Interviewer: The target is a PaaI family thioesterase from Alphaproteobacteria, possibly a single domain of it.

Target sequence: MNPEVLRKLPKPKLADLLGWKFESFDAEKGELTLSFVGREDFTNPTGNVQGGMLAAMMDDTMGPAMVIVSNGEKFAPTIDLHTHFLRPVKPGPITVKARVTQMGRTIAFGESELFDSRGRLCARATCSSAVMPLQNNTPETLEASA

Starting binder: SEEEKELIKKMKMYAEEALKVMKRLENSDDEEDLEDGIAHLKSLIKWINDIVKEAPSLKKTKEYKEYIKLIKELIKKAKEKEAKVKAKKAQ

Co-folded model of the target and the binder:
């Protein structure tokens, strides 16, 4: 499994907003690690990053993990996302680790953990996703066909 | 190149975030918040430097030099604020 397949995908605008950065891929665990920026503008009135923004980060880690596991041949739009928020997250660096727990023919499953700047586990998520061919429906393919 | 322009935009986003962090820290009386904010400012420098490790030509750009200088100055100001907060609590 080669994480370089992610370089062939166009970067969504949301990735820039979230400060998406590739950190590593562990082929033995099937685990993708990304970092994000918990921006000041993502905070609720108590000064904590809103849970919806954390959920977006976890979702945006599990999706790319499914692309890597499928060798860049599939993508997996999210059907459901279940999140548990365990600890408040202050603005700052955020790390997310995601694994593809099962990649079936039509359905994939993922899980992820989100960590704050001190390495504390702050959130978890699981997802199910529809498995689709990556070929003609990606922004990269559309740009190439123009 | 367009790749270099996109990487410069990412460095700019880190520098803009550093300004927002410092705006919050200027009004903070919480030592832990100041410590975490200073660490975050340092991580923003690290992320800019990670970009130039992958694209070394960017190290010579005006943008890189200005953004690194800016964030270093913000770290200095944040440390001065931290010292003032610690001194007030010691009294």
């Amino acid at each position: 499994m080669n994480p370089e397949v992610l370089r062939k995908l166009p970067k969504p605008k949301l990735a820039d907003l979230l400060g998406w950065k590739f950190e590593s891929f562990d082929a033995e665990k099937g685990e993708l690690t990304l970092s994000f920026v918990g921006r000041e503008d993502f905070t609720n009135p108590t000064g904590n990053v809103q849970g919806g923004m954390l959920a977006a980060m976890m979702d945006d880690t599990m999706g790319p993990a499914m692309v890597i596991v499928s060798n860049g041949e599939k993508f997996a739009p999210t059907i459901d996302l279940h999140t548990h928020f365990l600890r408040p997250v202050k603005p700052g660096p955020i790390t997310v680790k995601a694994r593809v727990t099962q990649m079936g023919r039509t359905i994939a499953f993922g899980e992820s953990e989100l960590f704050d700047s001190r390495g504390r586990l702050c959130a978890r998520a699981t997802c199910s996703s529809a498995v689709m061919p990556l070929q003609n429906n990606t922004p990269e393919t559309l740009e190439a066909s123009a | 190149s367009e790749e270099e322009k996109e990487l410069i935009k990412k460095m700019k986003m880190y520098a803009e975030e550093a300004l927002k962090v410092m705006k919050r820290l200027e009004n903070s009386d919480d030592e832990e918040d100041l410590e975490d904010g200073i660490a975050h400012l340092k991580s923003l420098i690290k992320w800019i430097n990670d970009i130039v490790k992958e694209a070394p030509s960017l190290k010579k750009t005006k943008e890189y030099k200005e953004y690194i200088k800016l964030i270093k100055e913000l770290i200095k100001k944040a440390k001065e604020k931290e010292a003032k907060v610690k001194a007030k609590k010691a009294q």

Designer: All structures and binding effects here come from computer prediction, not laboratory measurement.

Interviewer: How is binding affected by the first step, glutamate 17 to phenylalanine with histidine 40 to valine?

Designer: Very negatively, in the prediction. On the binder's first helix, Glu17 pairs with the target's Arg39 and hydrogen-bonds to its Glu40 backbone, which phenylalanine's side chain cannot do. On the second, His40 rests against target Gly92 and Pro93. No reliable complex emerges, and neither edit can be blamed alone.

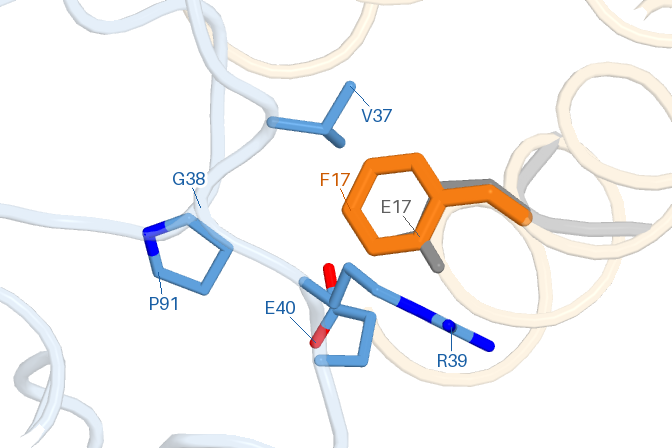
Glutamate 17 to phenylalanine, overlaid on the earlier pose near target Arg39 and Glu40, with the old side chain gray, the new orange and target residues blue. In every panel, a dashed line is a polar contact in that particular model; some don't hold up in repeat predictions, and the text doesn't count them.

Interviewer: How does histidine 40 to isoleucine change affinity?

Designer: It is predicted to fall sharply, leaving no dependable binding arrangement. Histidine's flat ring may suit the target's Gly92–Pro93 surface better than a branched side chain does.

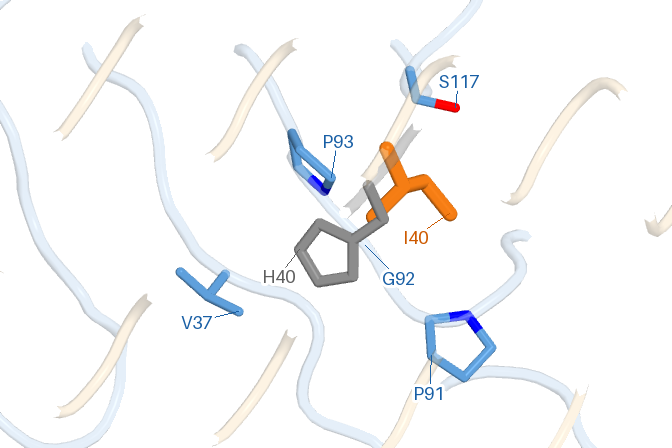
Histidine 40 to isoleucine, beside target Gly92 and Pro93.

Interviewer: Is my colleague right that lysine 10 to arginine binds more poorly than the parent sequence?

Designer: No, it is predicted to bind more strongly. Lys10, on the first helix, hydrogen-bonds to the target's Trp20 backbone. Arginine keeps that bond and adds another to the Ala15 backbone, a salt bridge with Asp16 and contact with Gly19. Its broad, charged tip plausibly serves several partners at once. Although binder Glu35 loses its salt bridge to target Arg118, this becomes the parent sequence.

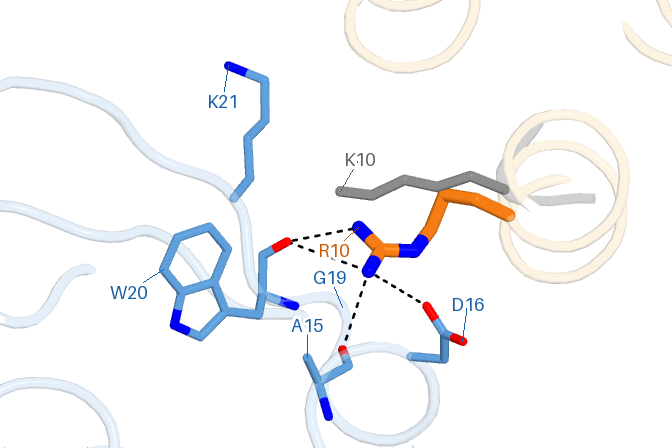
Lysine 10 to arginine, with target Ala15, Asp16, Gly19 and Trp20.

Interviewer: What happens to binding with arginine 10 to serine plus glutamate 17 to serine?

Designer: It suffers badly in the model, which cannot place the binder with confidence. Serine is short and uncharged, so the salt bridges to target Asp16 and Arg39 would both go. Either loss could matter.

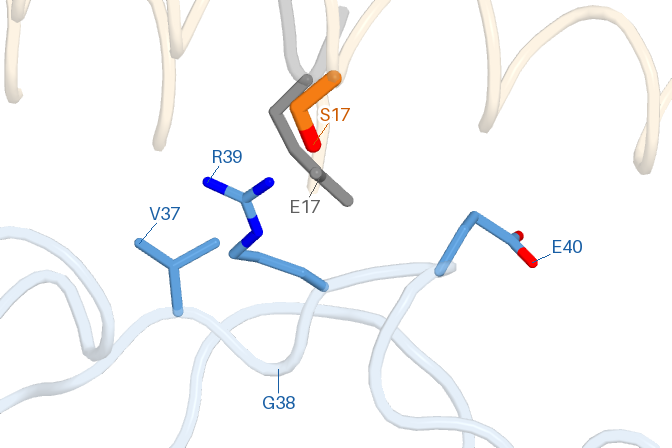
Glutamate 17 to serine, near target Val37, Arg39 and Glu40.

Interviewer: How do glutamate 17 to aspartate and glutamate 35 to aspartate together change affinity?

Designer: Predicted affinity drops steeply, with no trustworthy pose. Both edits keep the charge but shorten the side chain. Binder Glu35 only grazes target Arg118, so I suspect lost reach at position 17, though this step cannot separate them.

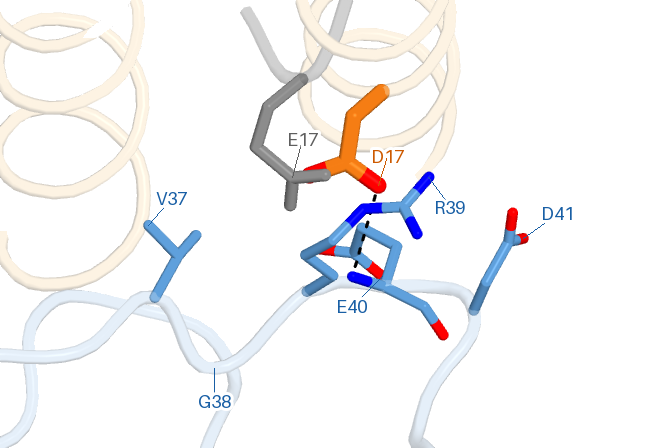
Glutamate 17 to aspartate, near target Arg39 and Glu40.

Interviewer: Would you agree with my colleague that arginine 24 to tyrosine weakens binding?

Designer: Yes, greatly, according to the prediction. Arg24, on the first helix, lies against the target's Glu40 and forms a salt bridge with it. Tyrosine cannot supply that positive charge, which may be why no convincing complex forms.

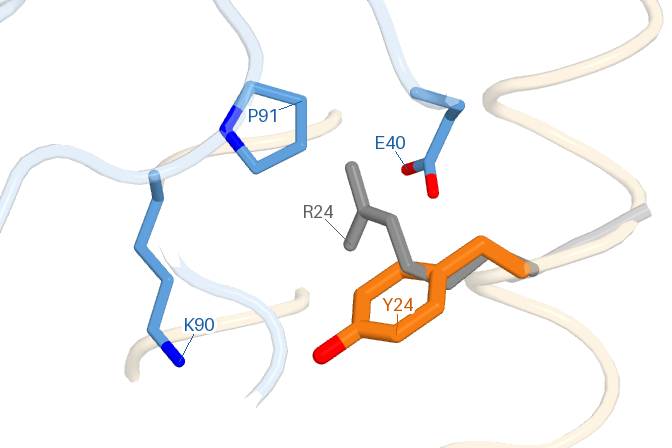
Arginine 24 to tyrosine, with target Glu40, Lys90 and Pro91.

Interviewer: How is binding affected by valine 21 to arginine combined with arginine 24 to tyrosine?

Designer: The predicted effect is strongly negative, and the pose is again uncertain. Binder Val21 also touches target Glu40, but a positive charge there does not make up for replacing Arg24. Arginine 21 by itself remains untested.

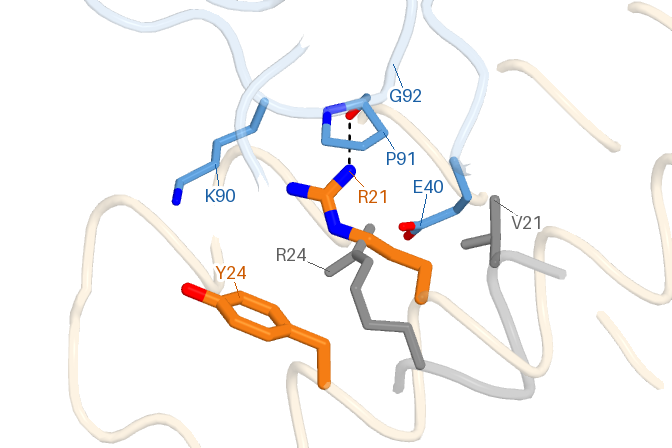
Valine 21 to arginine and arginine 24 to tyrosine, around target Glu40 and Pro91.

Interviewer: What does histidine 40 to valine alone do to affinity?

Designer: It lowers it substantially in the model. Valine still touches target Gly92 and Pro93. Elsewhere, binder Trp47 gains contact with target Ser35 and Phe36, while binder Arg10 loses its bond to target Ala15 and approaches the like-charged Lys11. The binder may sit differently, but these shifts don't clearly explain so large a drop.

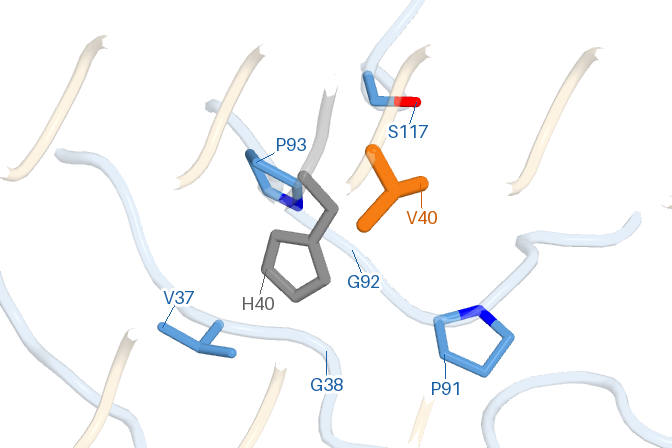
Histidine 40 to valine, against target Gly92 and Pro93.

Interviewer: My colleague expects poorer binding from glutamate 32 to glutamine with tryptophan 47 to arginine. Do you?

Designer: No, the prediction is stronger binding, and both edits join the parent sequence. On the second helix, Trp47 lies against target Lys21, Val37 and Pro93. Arginine keeps the first two contacts and adds hydrogen bonds to the Gly19 backbone and to Ser35's backbone and side chain. Binder Gln32 still touches target Arg118, without the salt bridge, and binder Arg10 loses its contacts with target Ala15, Gly19 and Trp20. The new hydrogen bonds may outweigh those losses, but neither edit is tested alone.

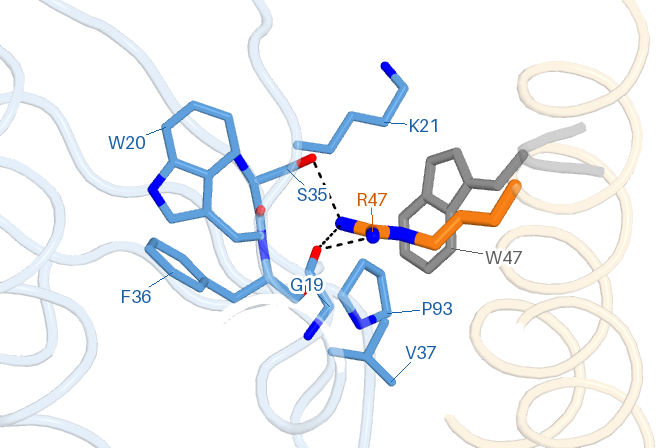
Tryptophan 47 to arginine, with target Gly19, Lys21, Ser35 and Val37.

Interviewer: How does binding respond to histidine 40 to arginine?

Designer: Very poorly, by prediction. Arginine gains a salt bridge with target Glu40 and keeps touching Pro91 and Gly92, but leaves Pro93. Binder Gln32 also loses contact with target Arg118. As with isoleucine and valine, I infer that the ring's fit is hard to replace.

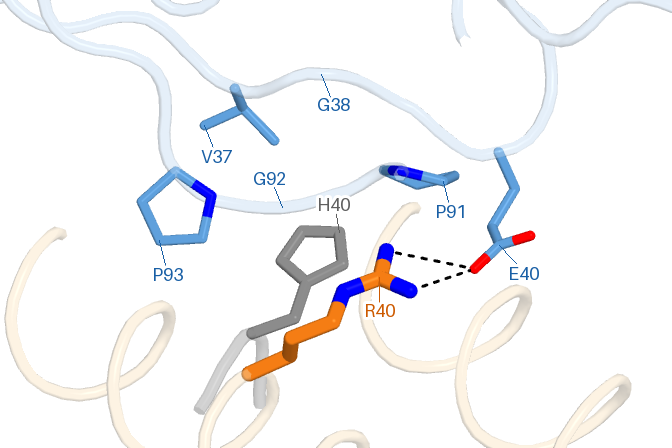
Histidine 40 to arginine, with target Glu40, Pro91, Gly92 and Pro93.

Interviewer: How does serine 43 to methionine change affinity?

Designer: The model says it falls. Serine at this second-helix position touches target Pro93, and so does methionine. The extra bulk finds no new partner, and the contacts give no clear reason for the decline.

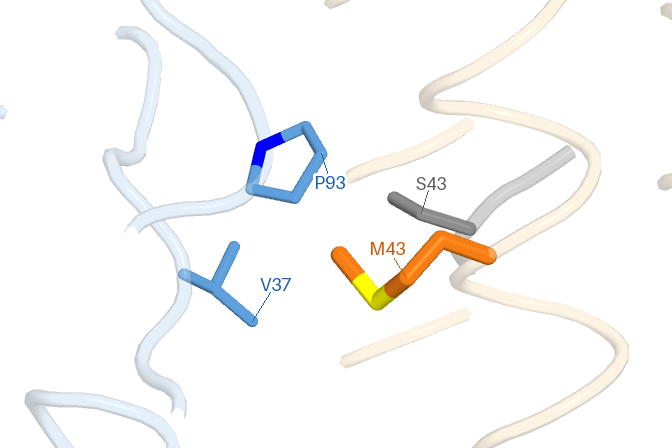
Serine 43 to methionine, near target Val37 and Pro93.

Interviewer: Is my colleague correct that arginine 10 to phenylalanine with arginine 47 to histidine binds less well?

Designer: Yes, far less well in the prediction. Phe10 touches target Asp16 but cannot form the salt bridge. His47 rests against target Gly19, Lys21 and Val37 without arginine's hydrogen bonds. Packing seems a poor substitute for these polar links, though each edit's share is unknown.

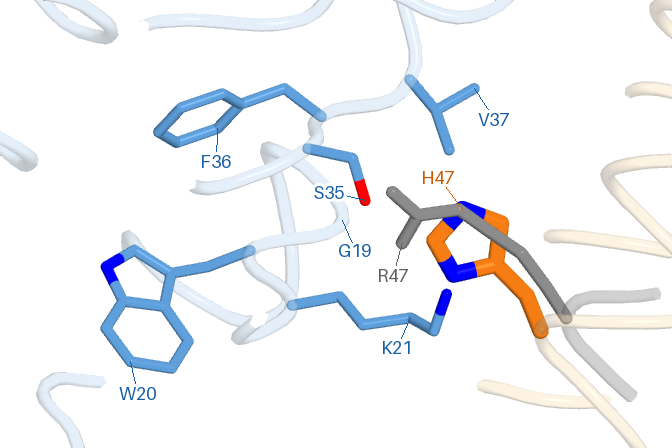
Arginine 47 to histidine, with target Gly19, Lys21, Ser35 and Val37.

Interviewer: How is binding affected by serine 43 to glutamine?

Designer: Negatively, the model suggests. Glutamine keeps target Pro93, touches Val37 and hydrogen-bonds to the Phe36 backbone. Binder Gln32 gains a backbone hydrogen bond with target Arg118, while binder Asp50 stops packing against target Lys21. Considering methionine too, a longer side chain here may nudge the helix out of place.

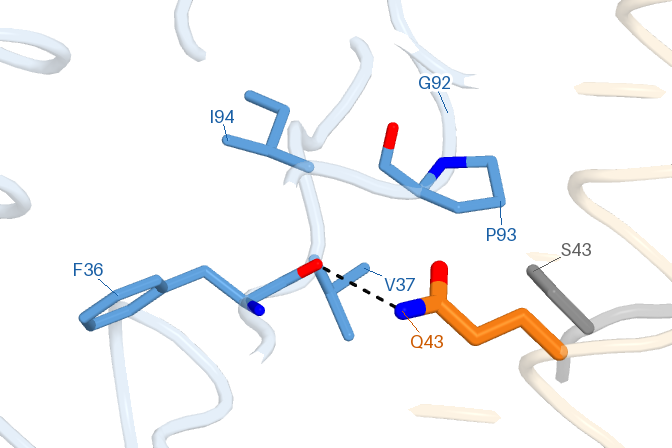
Serine 43 to glutamine, with target Phe36, Val37 and Pro93.

Interviewer: What does glutamate 17 to arginine do to affinity?

Designer: Predicted affinity plunges, and no reliable pose is found. In this parent sequence, Glu17 lacks its earlier salt bridge but still touches target Arg39 and bonds to the Glu40 backbone. Arginine might complement Glu40's charge, but could repel Arg39 and lose that backbone bond.

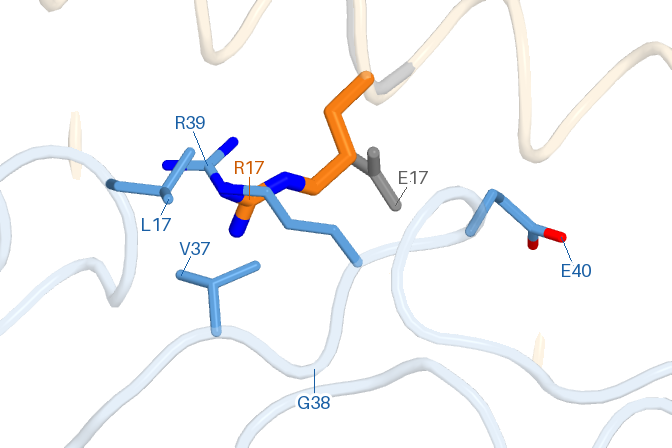
Glutamate 17 to arginine, overlaid on the earlier pose near target Arg39 and Glu40.

Interviewer: My colleague thinks glutamate 17 to tyrosine binds more poorly than the parent sequence. Is that so?

Designer: Yes, much more poorly, as modelled. Yet tyrosine touches target Val37, Arg39 and Glu40 and hydrogen-bonds to the Gly38 and Glu40 backbones. Those contacts don't explain the result. Taken with the other replacements, it suggests that glutamate's charge and length matter together.

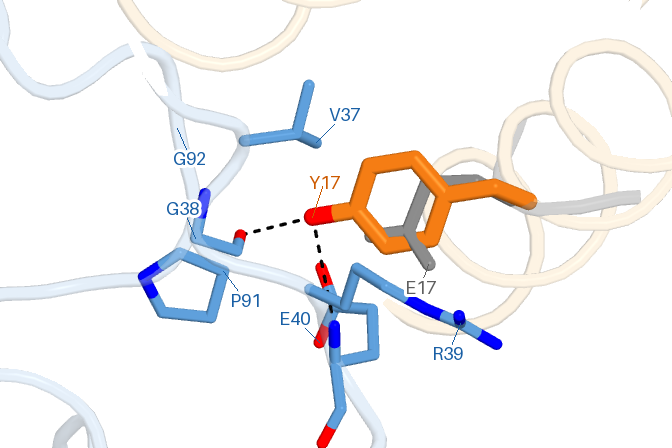
Glutamate 17 to tyrosine, among target Val37, Gly38, Arg39 and Glu40.

Interviewer: How is binding affected by arginine 24 to tyrosine in the current parent sequence?

Designer: Very negatively again, in the prediction, with no credible placement. Binder Gln32 and Arg47 apparently cannot compensate for losing the salt bridge to target Glu40.

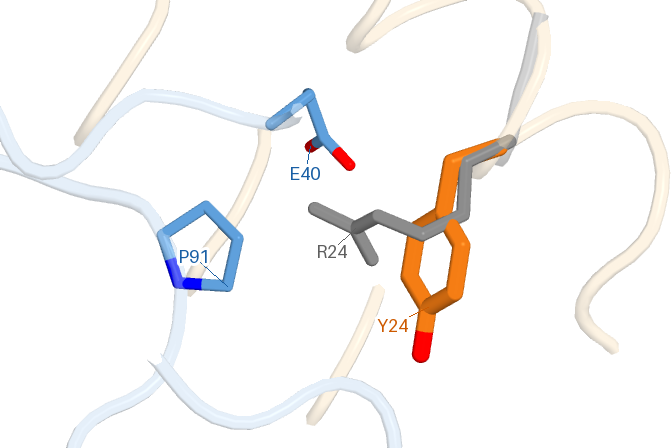
Arginine 24 to tyrosine, overlaid on the earlier pose near target Glu40 and Pro91.

Interviewer: Which design comes out best?

Designer: The one carrying lysine 10 to arginine, glutamate 32 to glutamine and tryptophan 47 to arginine. It has a confidently modelled interface and is predicted to bind far better than the starting binder.

Its sequence is: SEEEKELIKRMKMYAEEALKVMKRLENSDDEQDLEDGIAHLKSLIKRINDIVKEAPSLKKTKEYKEYIKLIKELIKKAKEKEAKVKAKKAQ

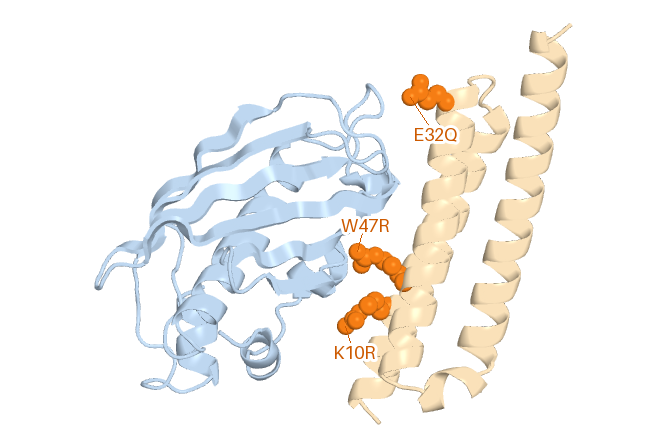
The final complex, with the target pale blue, the binder pale orange and side chains that differ from the start as orange spheres.

Interviewer: What does this target want from a binder?

Designer: On the binder's first helix, the predictions favor arginine at 10 for target Asp16, glutamate at 17 for target Arg39 and the Glu40 backbone, and arginine at 24 for Glu40's charge. On the second, they favor histidine at 40 and a small serine at 43 against target Pro93. Arginine at 47, introduced alongside glutamine at 32, supplies hydrogen bonds to target Gly19 and Ser35.

Salt bridges complete the modelled interface: binder Lys20 with target Asp41, binder Glu35 and Asp36 with target Arg118, and binder Asp50 with target Lys21. Their individual importance is untested.

The predictions argue against replacing Glu17 or His40, putting tyrosine at 24 or lengthening Ser43. Added contacts alone are a poor guide, since several variants gain them and still lose predicted affinity.